Minibinder variants against a nuclear transport factor 2 family protein

Target, a nuclear transport factor 2 family protein from Methanocorpusculum: MPLSTQTKDQILTLLKKVETCARQGSFAGSEKIIAPDAVLFAPGIEQRGREQFSLKPLVFERSEVKGEGVIAWVSGECTSDGKPGRFSAVLRGTGHAWELVLLHIA

Starting minibinder, 87 residues: SREATKRLIELFRKAHAREEPEFIAVYLFEDMEEAEGPIELEELRMVKHALEADIEYLRRGGVKEDSEAMKALREALERAEKMIAEQ

In silico complex, binder last:
Amino acid sequence: MPLSTQTKDQILTLLKKVETCARQGSFAGSEKIIAPDAVLFAPGIEQRGREQFSLKPLVFERSEVKGEGVIAWVSGECTSDGKPGRFSAVLRGTGHAWELVLLHIA
Amino acid sequence: SREATKRLIELFRKAHAREEPEFIAVYLFEDMEEAEGPIELEELRMVKHALEADIEYLRRGGVKEDSEAMKALREALERAEKMIAEQ
């Protein structure tokens, strides 16, 4: 079953919250949007677990959301620490909400 | 689906360790092709989307269709599409 427009908007809103956490330098209070066992990959970086997440300022410039069932994935363009890049994200549905389980910044 | 998510994270780890960011989607797919065990359709569709996104990104950036990166991406995408159709 394809993702509805409403669900895609929820996911994009979640990514905006990730941007805010990265800009603030803190993922405190992110329990509702990032899975506790989520993984971050970036150049020279592999961080496992939400509490280990440390991101430089991040802006998701262009995002395409696709998915089926309870798995969604987003890919697109971003700016990381002022440098243009690409990203991929995997999210999992939890019934009434979504949570980030993987973020890869290239 | 939870198991598919774990397997995709491991594939990203392997691709990331190669430190060649322009080929990450190609490496994800190639490692998936070579992996032992059945490939879940969810995993394959995700990797296909990553290939499509990287192709679109390079095209928007003016990268030539005959470049090494574009050829590798398009070839990988064609194989991924065949595998999806055979499910």
């Amino acid at each position: 079953m394809p993702l509805s427009t409403q669900t895609k908007d929820q996911i994009l809103t979640l990514l905006k919250k990730v941007e805010t956490c990265a800009r603030q330098g803190s993922f405190a209070g992110s329990e509702k949007i990032i899975a506790p066992d989520a993984v971050l990959f970036a150049p020279g970086i592999e961080q496992r677990g939400r509490e280990q997440f440390s991101l430089k300022p991040l802006v998701f410039e262009r995002s395409e959301v696709k998915g089926e069932g309870v798995i969604a994935w987003v890919s697109g363009e971003c700016t990381s620490d002022g440098k243009p890049g690409r990203f991929s994200a995997v999210l999992r549905g939890t019934g009434h909400a979504w949570e980030l389980v993987l973020l890869h910044i290239a | 689906s939870r198991e598919a998510t774990k397997r995709l994270i491991e594939l990203f780890r392997k691709a990331h360790a190669r430190e060649e960011p322009e080929f990450i989607a190609v490496y994800l797919f190639e490692d998936m092709e070579e992996a032992e065990g059945p490939i879940e359709l969810e995993e394959l569709r995700m990797v296909k989307h990553a290939l499509e996104a990287d192709i679109e990104y390079l095209r928007r950036g003016g990268v030539k269709e005959d470049s090494e990166a574009m050829k590798a991406l398009r070839e990988a995408l064609e194989r991924a599409e065949k595998m999806i159709a055979e499910q």

The site lay mostly on the target's strands. Binder helix 1 covered target Val39, Phe41, Val101 and Leu102, and helix 2 reached target His104. Helix 3 crossed target Trp73 and formed salt bridges with target Glu68, Glu77 and Arg86. All structures and shifts in binding described here were computed, and none was measured.

The first mutant, p.His49Glu, scored below the starting design. In binder helix 3, His49 had rested against target Lys66 and Trp73, whereas the glutamate version could not be placed reliably. Losing a ring beside the tryptophan may have outweighed any attraction to the lysine.

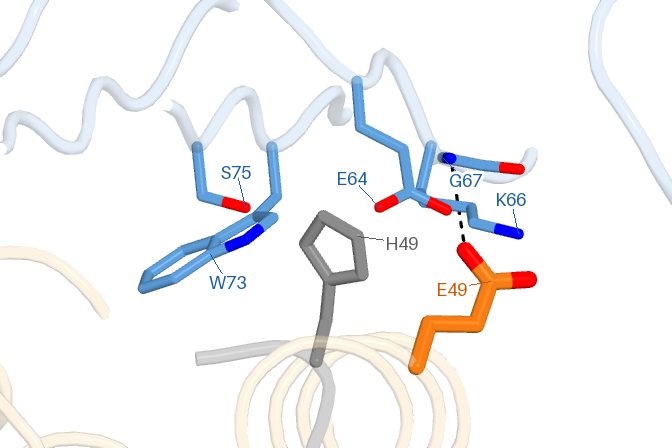
The p.His49Glu change, with the old side chain gray, the new one orange, and target residues including Lys66 and Trp73 blue. Throughout, dashed lines are the polar contacts of just the one model drawn; a bond that most other predictions lack is treated as absent in the text.

The mutant p.His16Ser was a poorer predicted binder than the start. His16, in binder helix 1, had touched target Phe41 and Ala42 and hydrogen-bonded to the backbone of target Ala42 and Ile45. Serine was probably too short to replace those bonds, and the modelled complex became uncertain.

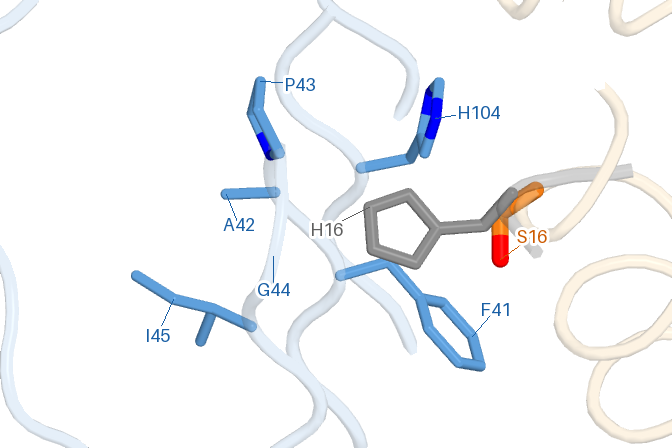
The p.His16Ser change near target Phe41, Ala42 and Ile45.

With p.His16Ser + p.His49Phe, the design scored about level with the start and was not kept. Binder Ser16 touched target His104 instead of the histidine's old partners, while Phe49 retained target Lys66 and Trp73 and added Gly67 and Glu68. Binder Glu10 also gained a salt bridge to target Arg48. Since the serine alone had cost ground, the phenylalanine seemed to compensate.

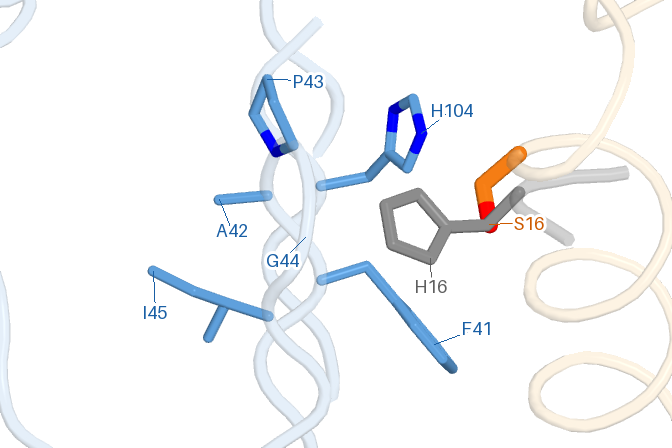
The p.His16Ser change of this pair, with target Phe41, Ala42 and His104.

Next, p.Ile9Leu + p.Arg45Thr underperformed the start in silico. Binder Ile9 had sat against target Val39, and binder Arg45 had formed the salt bridge to target Glu68. No dependable binding arrangement emerged, and the cost could not be divided between the changes.

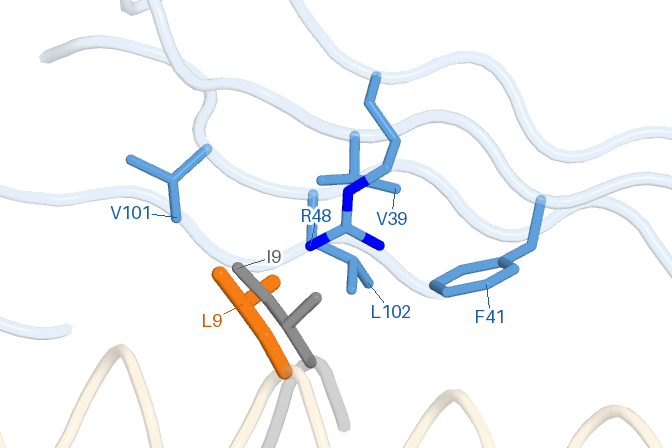
The p.Ile9Leu change among target Val39, Phe41, Val101 and Leu102.

The pair p.Thr5Trp + p.Phe12Trp scored below the start. In binder helix 1, Thr5 had met target Val101, and Phe12 had nestled among target Phe41, Ser88, Leu102 and His104. The mutant's placement was unresolved, perhaps because the tryptophans together overfilled this face.

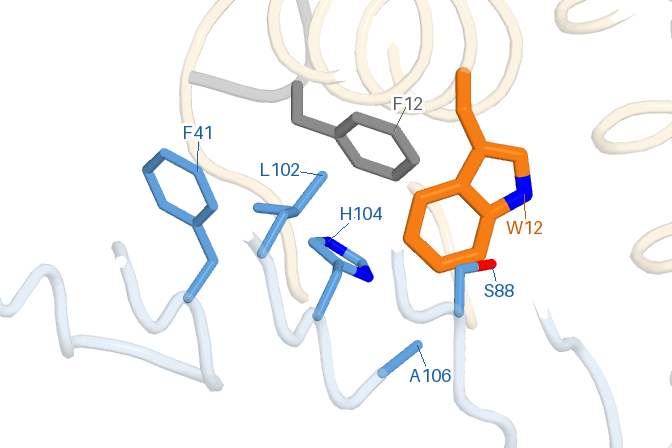
The p.Phe12Trp change, laid onto the earlier design's pose, with target Phe41, Ser88, Leu102 and His104.

Introducing p.His49Gln gave a poorer predicted binder than the start. As with glutamate, no convincing complex replaced the one in which histidine met target Lys66 and Trp73. Glutamine is neutral, so negative charge alone was unlikely to explain both results.

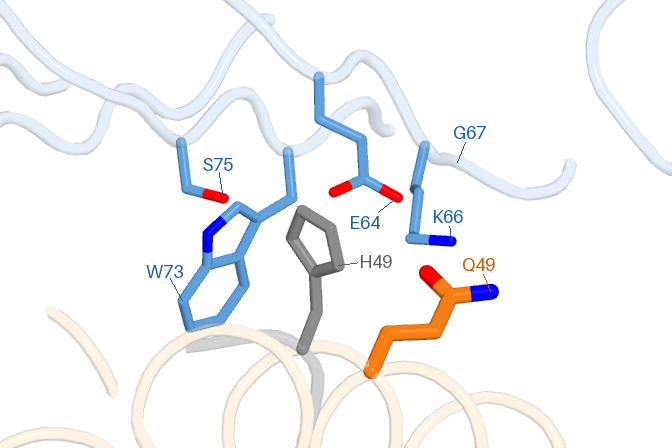
The p.His49Gln change beside target Lys66 and Trp73.

The mutant p.Glu42Phe scored far above the start and became the running best. Glu42, in binder helix 3, had only grazed target Ile71, while phenylalanine lay against both target Ile71 and Glu68. The ring plausibly covered nonpolar surface while removing an acid from beside another acid. Elsewhere, binder Arg2 gained a salt bridge to target Asp37, and binder Val47 reached target Trp73.

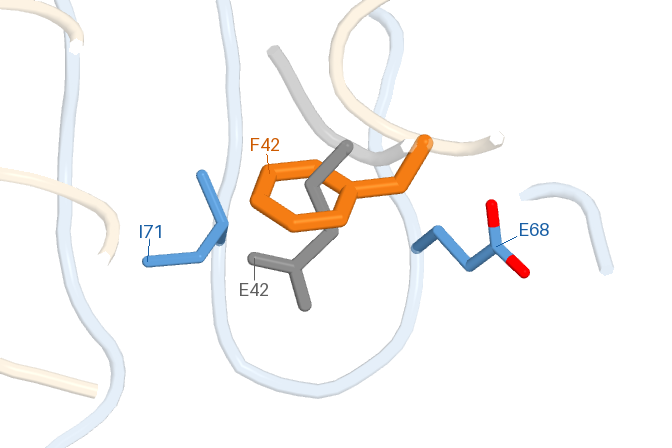
The p.Glu42Phe change with target Glu68 and Ile71.

On that background, p.Ile9Trp was a far poorer predicted binder. The isoleucine had contacted target Val39, and with tryptophan the binder found no reliable position. An indole was probably a poor fit for that space.

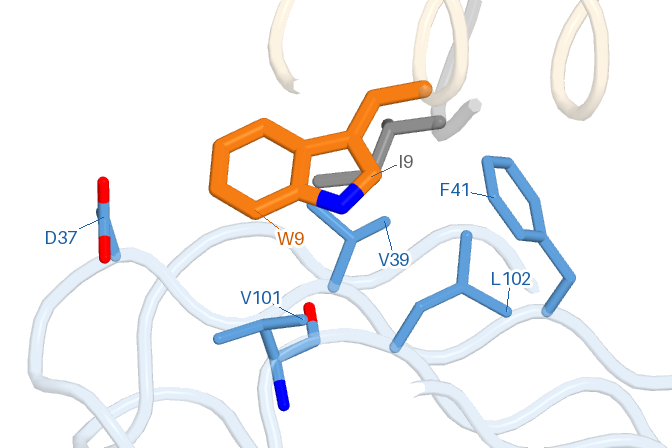
The p.Ile9Trp change near target Val39, Phe41 and Leu102.

The change p.Phe12Leu scored far below the running best. Binder Phe12 had been surrounded by target Phe41, Trp73, Ser88, Leu102 and His104, and leucine left the complex ill defined. Hydrophobicity alone appeared insufficient in this aromatic neighbourhood, where a flat ring could cover more surface.

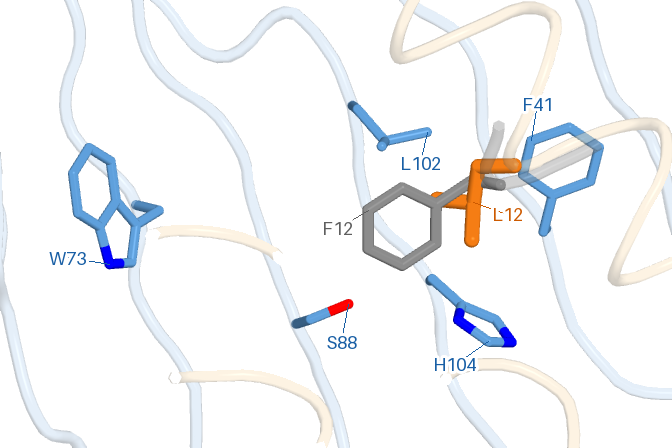
The p.Phe12Leu change among target Phe41, Trp73, Leu102 and His104.

Taken alone, p.Ile9Leu greatly underperformed the running best in silico. Isoleucine had leaned on target Val39, but its isomer yielded no trustworthy arrangement. Together with the tryptophan result, this suggested that binder position 9 depended on isoleucine's compact, beta-branched shape.

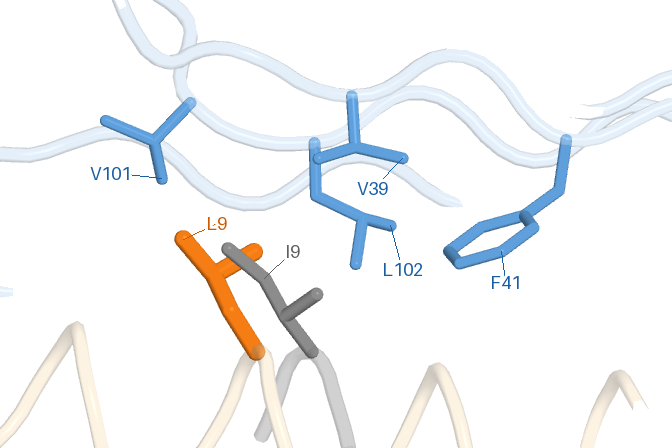
The p.Ile9Leu change with target Val39, Phe41, Val101 and Leu102.

Combining p.Thr5Tyr + p.Ile9Leu produced a much poorer predicted binder than the running best. Binder Thr5 had hydrogen-bonded to target Arg92 and touched target Val101, while binder Ile9 met target Val39. The mutant could not be seated with confidence. Leucine alone had already been very costly, so the tyrosine's effect remained unknown.

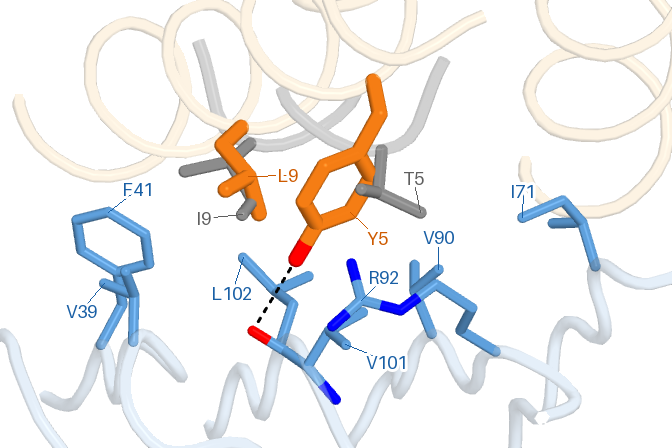
The p.Thr5Tyr + p.Ile9Leu changes near target Val39, Arg92 and Val101.

The mutant p.Gly61Arg outperformed the running best by a wide margin in silico and replaced it. Gly61, in binder helix 3, had made no lasting contact, whereas arginine reached target Pro84. Binder Phe42 and Arg45 now met target Trp73 in place of binder Val47 and Ala50, and binder His49 reached target Val74. The bridge from binder Arg2 to target Asp37 disappeared. Beyond adding a contact, replacing flexible glycine may have steadied the helix.

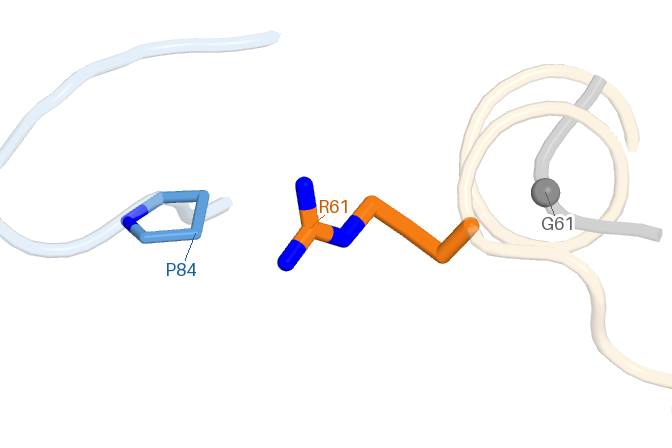
The p.Gly61Arg change beside target Pro84.

Adding p.Ile24His + p.Ala50Phe gave a better predicted binder, and both changes were carried forward. In binder helix 2, His24 touched target His104, as isoleucine had. Binder Ala50 had only brushed target Ser75 and Ser88, while phenylalanine pressed against both and against target Trp73. Filling that space was a plausible benefit, although neither change was isolated. Among other shifts, binder Thr5 regained its hydrogen bond to target Arg92, binder Glu10 paired with target Arg48, and binder Phe12 lost target Ser88.

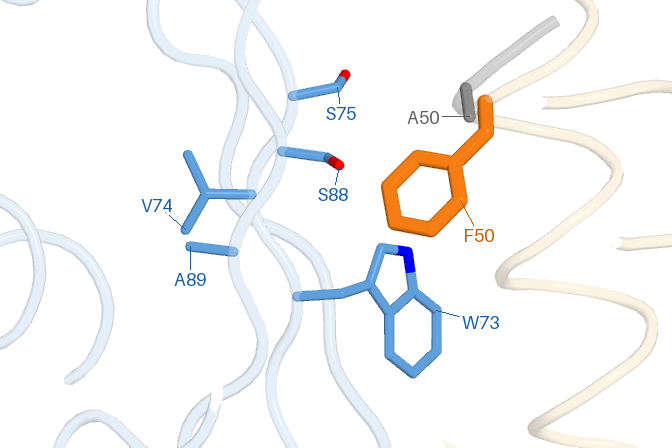
The p.Ala50Phe change with target Trp73, Ser75 and Ser88.

The pair p.Ser1Leu + p.Tyr57Asn scored far below the running best. At the binder's N terminus, leucine firmed up serine's faint contacts with target Val70, Ile71 and Arg92. In helix 3, Asn57 kept the tyrosine's contact with target Arg86 but lost target Glu77, and binder Phe42 parted from target Trp73. Removing the tyrosine ring may have been the larger cost, but the changes were only tested together.

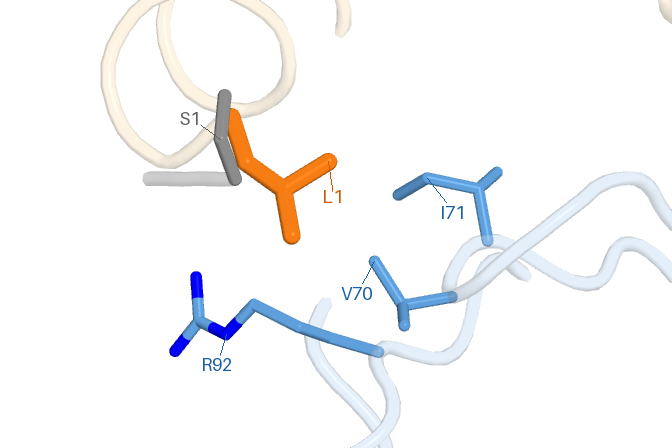
The p.Ser1Leu change near target Val70, Ile71 and Arg92.

With p.His24Phe + p.His49Ser, the design scored above the running best and took its place. Binder Phe24 stayed against target His104, and Ser49 exchanged histidine's packing against target Lys66 and Trp73 for a hydrogen bond to that tryptophan. Binder Pro21 reached target Ala106, binder Ala53 and the Phe50 backbone engaged target Arg86, and binder His16 lost its hold on target His104. A ring at position 49 was therefore dispensable here. Small serine may have fitted where glutamate and glutamine had not, though the background differed and the gain could have come from Phe24.

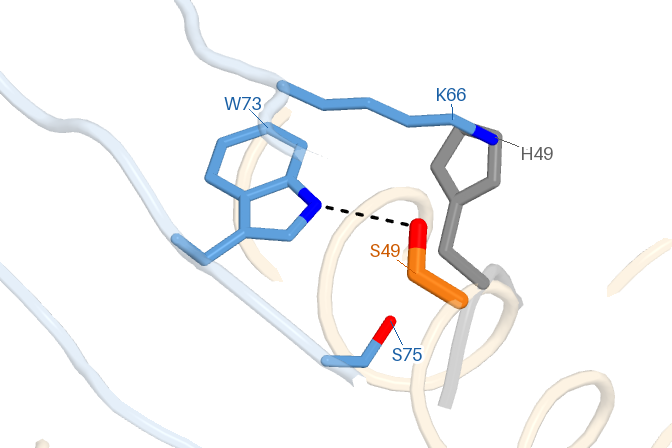
The p.His49Ser change with target Lys66, Trp73 and Ser75.

The mutant p.Lys6Glu + p.Ala85Glu scored about the same as the running best, which was retained. Neither position, in binder helices 1 and 4, held a persistent target contact before or after, consistent with the flat result. Binder Ala53 lost its contact with target Arg86 at no evident cost.

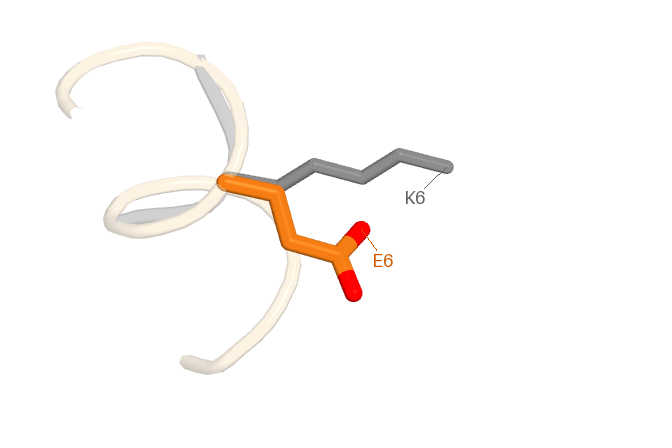
The p.Lys6Glu change, with no target residue close enough to be drawn.

The best design overall carried p.Ile24Phe + p.Glu42Phe + p.His49Ser + p.Ala50Phe + p.Gly61Arg. It was a far better predicted binder than the start, with a confidently modelled interface.

Final sequence: SREATKRLIELFRKAHAREEPEFFAVYLFEDMEEAEGPIELFELRMVKSFLEADIEYLRRRGVKEDSEAMKALREALERAEKMIAEQ

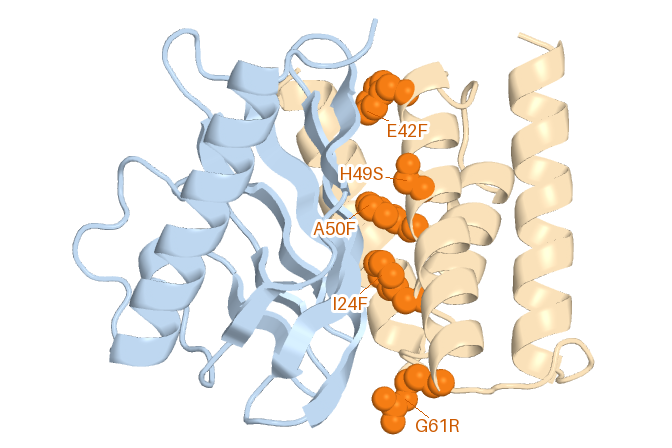
The whole final complex, with the target pale blue, the binder pale orange, and side chains that differ from the start as orange spheres.

For this target, the predictions favored a closely fitted binder helix 1: isoleucine at 9 against target Val39, phenylalanine at 12 among target Phe41, Leu102 and His104, and histidine at 16 bonding to the target backbone. On helix 3, the clearest gains came from phenylalanine at 42 over target Ile71 and arginine at 61 against target Pro84. Support for phenylalanine at binder positions 24 and 50, facing target His104 and Trp73 respectively, and for serine at 49 came only from paired changes. So did the case for keeping binder Thr5, Tyr57 and the salt-bridging Arg45.

The predictions disfavored leucine or tryptophan at binder position 9, leucine at 12, serine alone at 16, and glutamate or glutamine at 49. Overall, they favored preserving the shapes already fitted to the target's hydrophobic strands and adding side-chain contact where helix 3 had made little.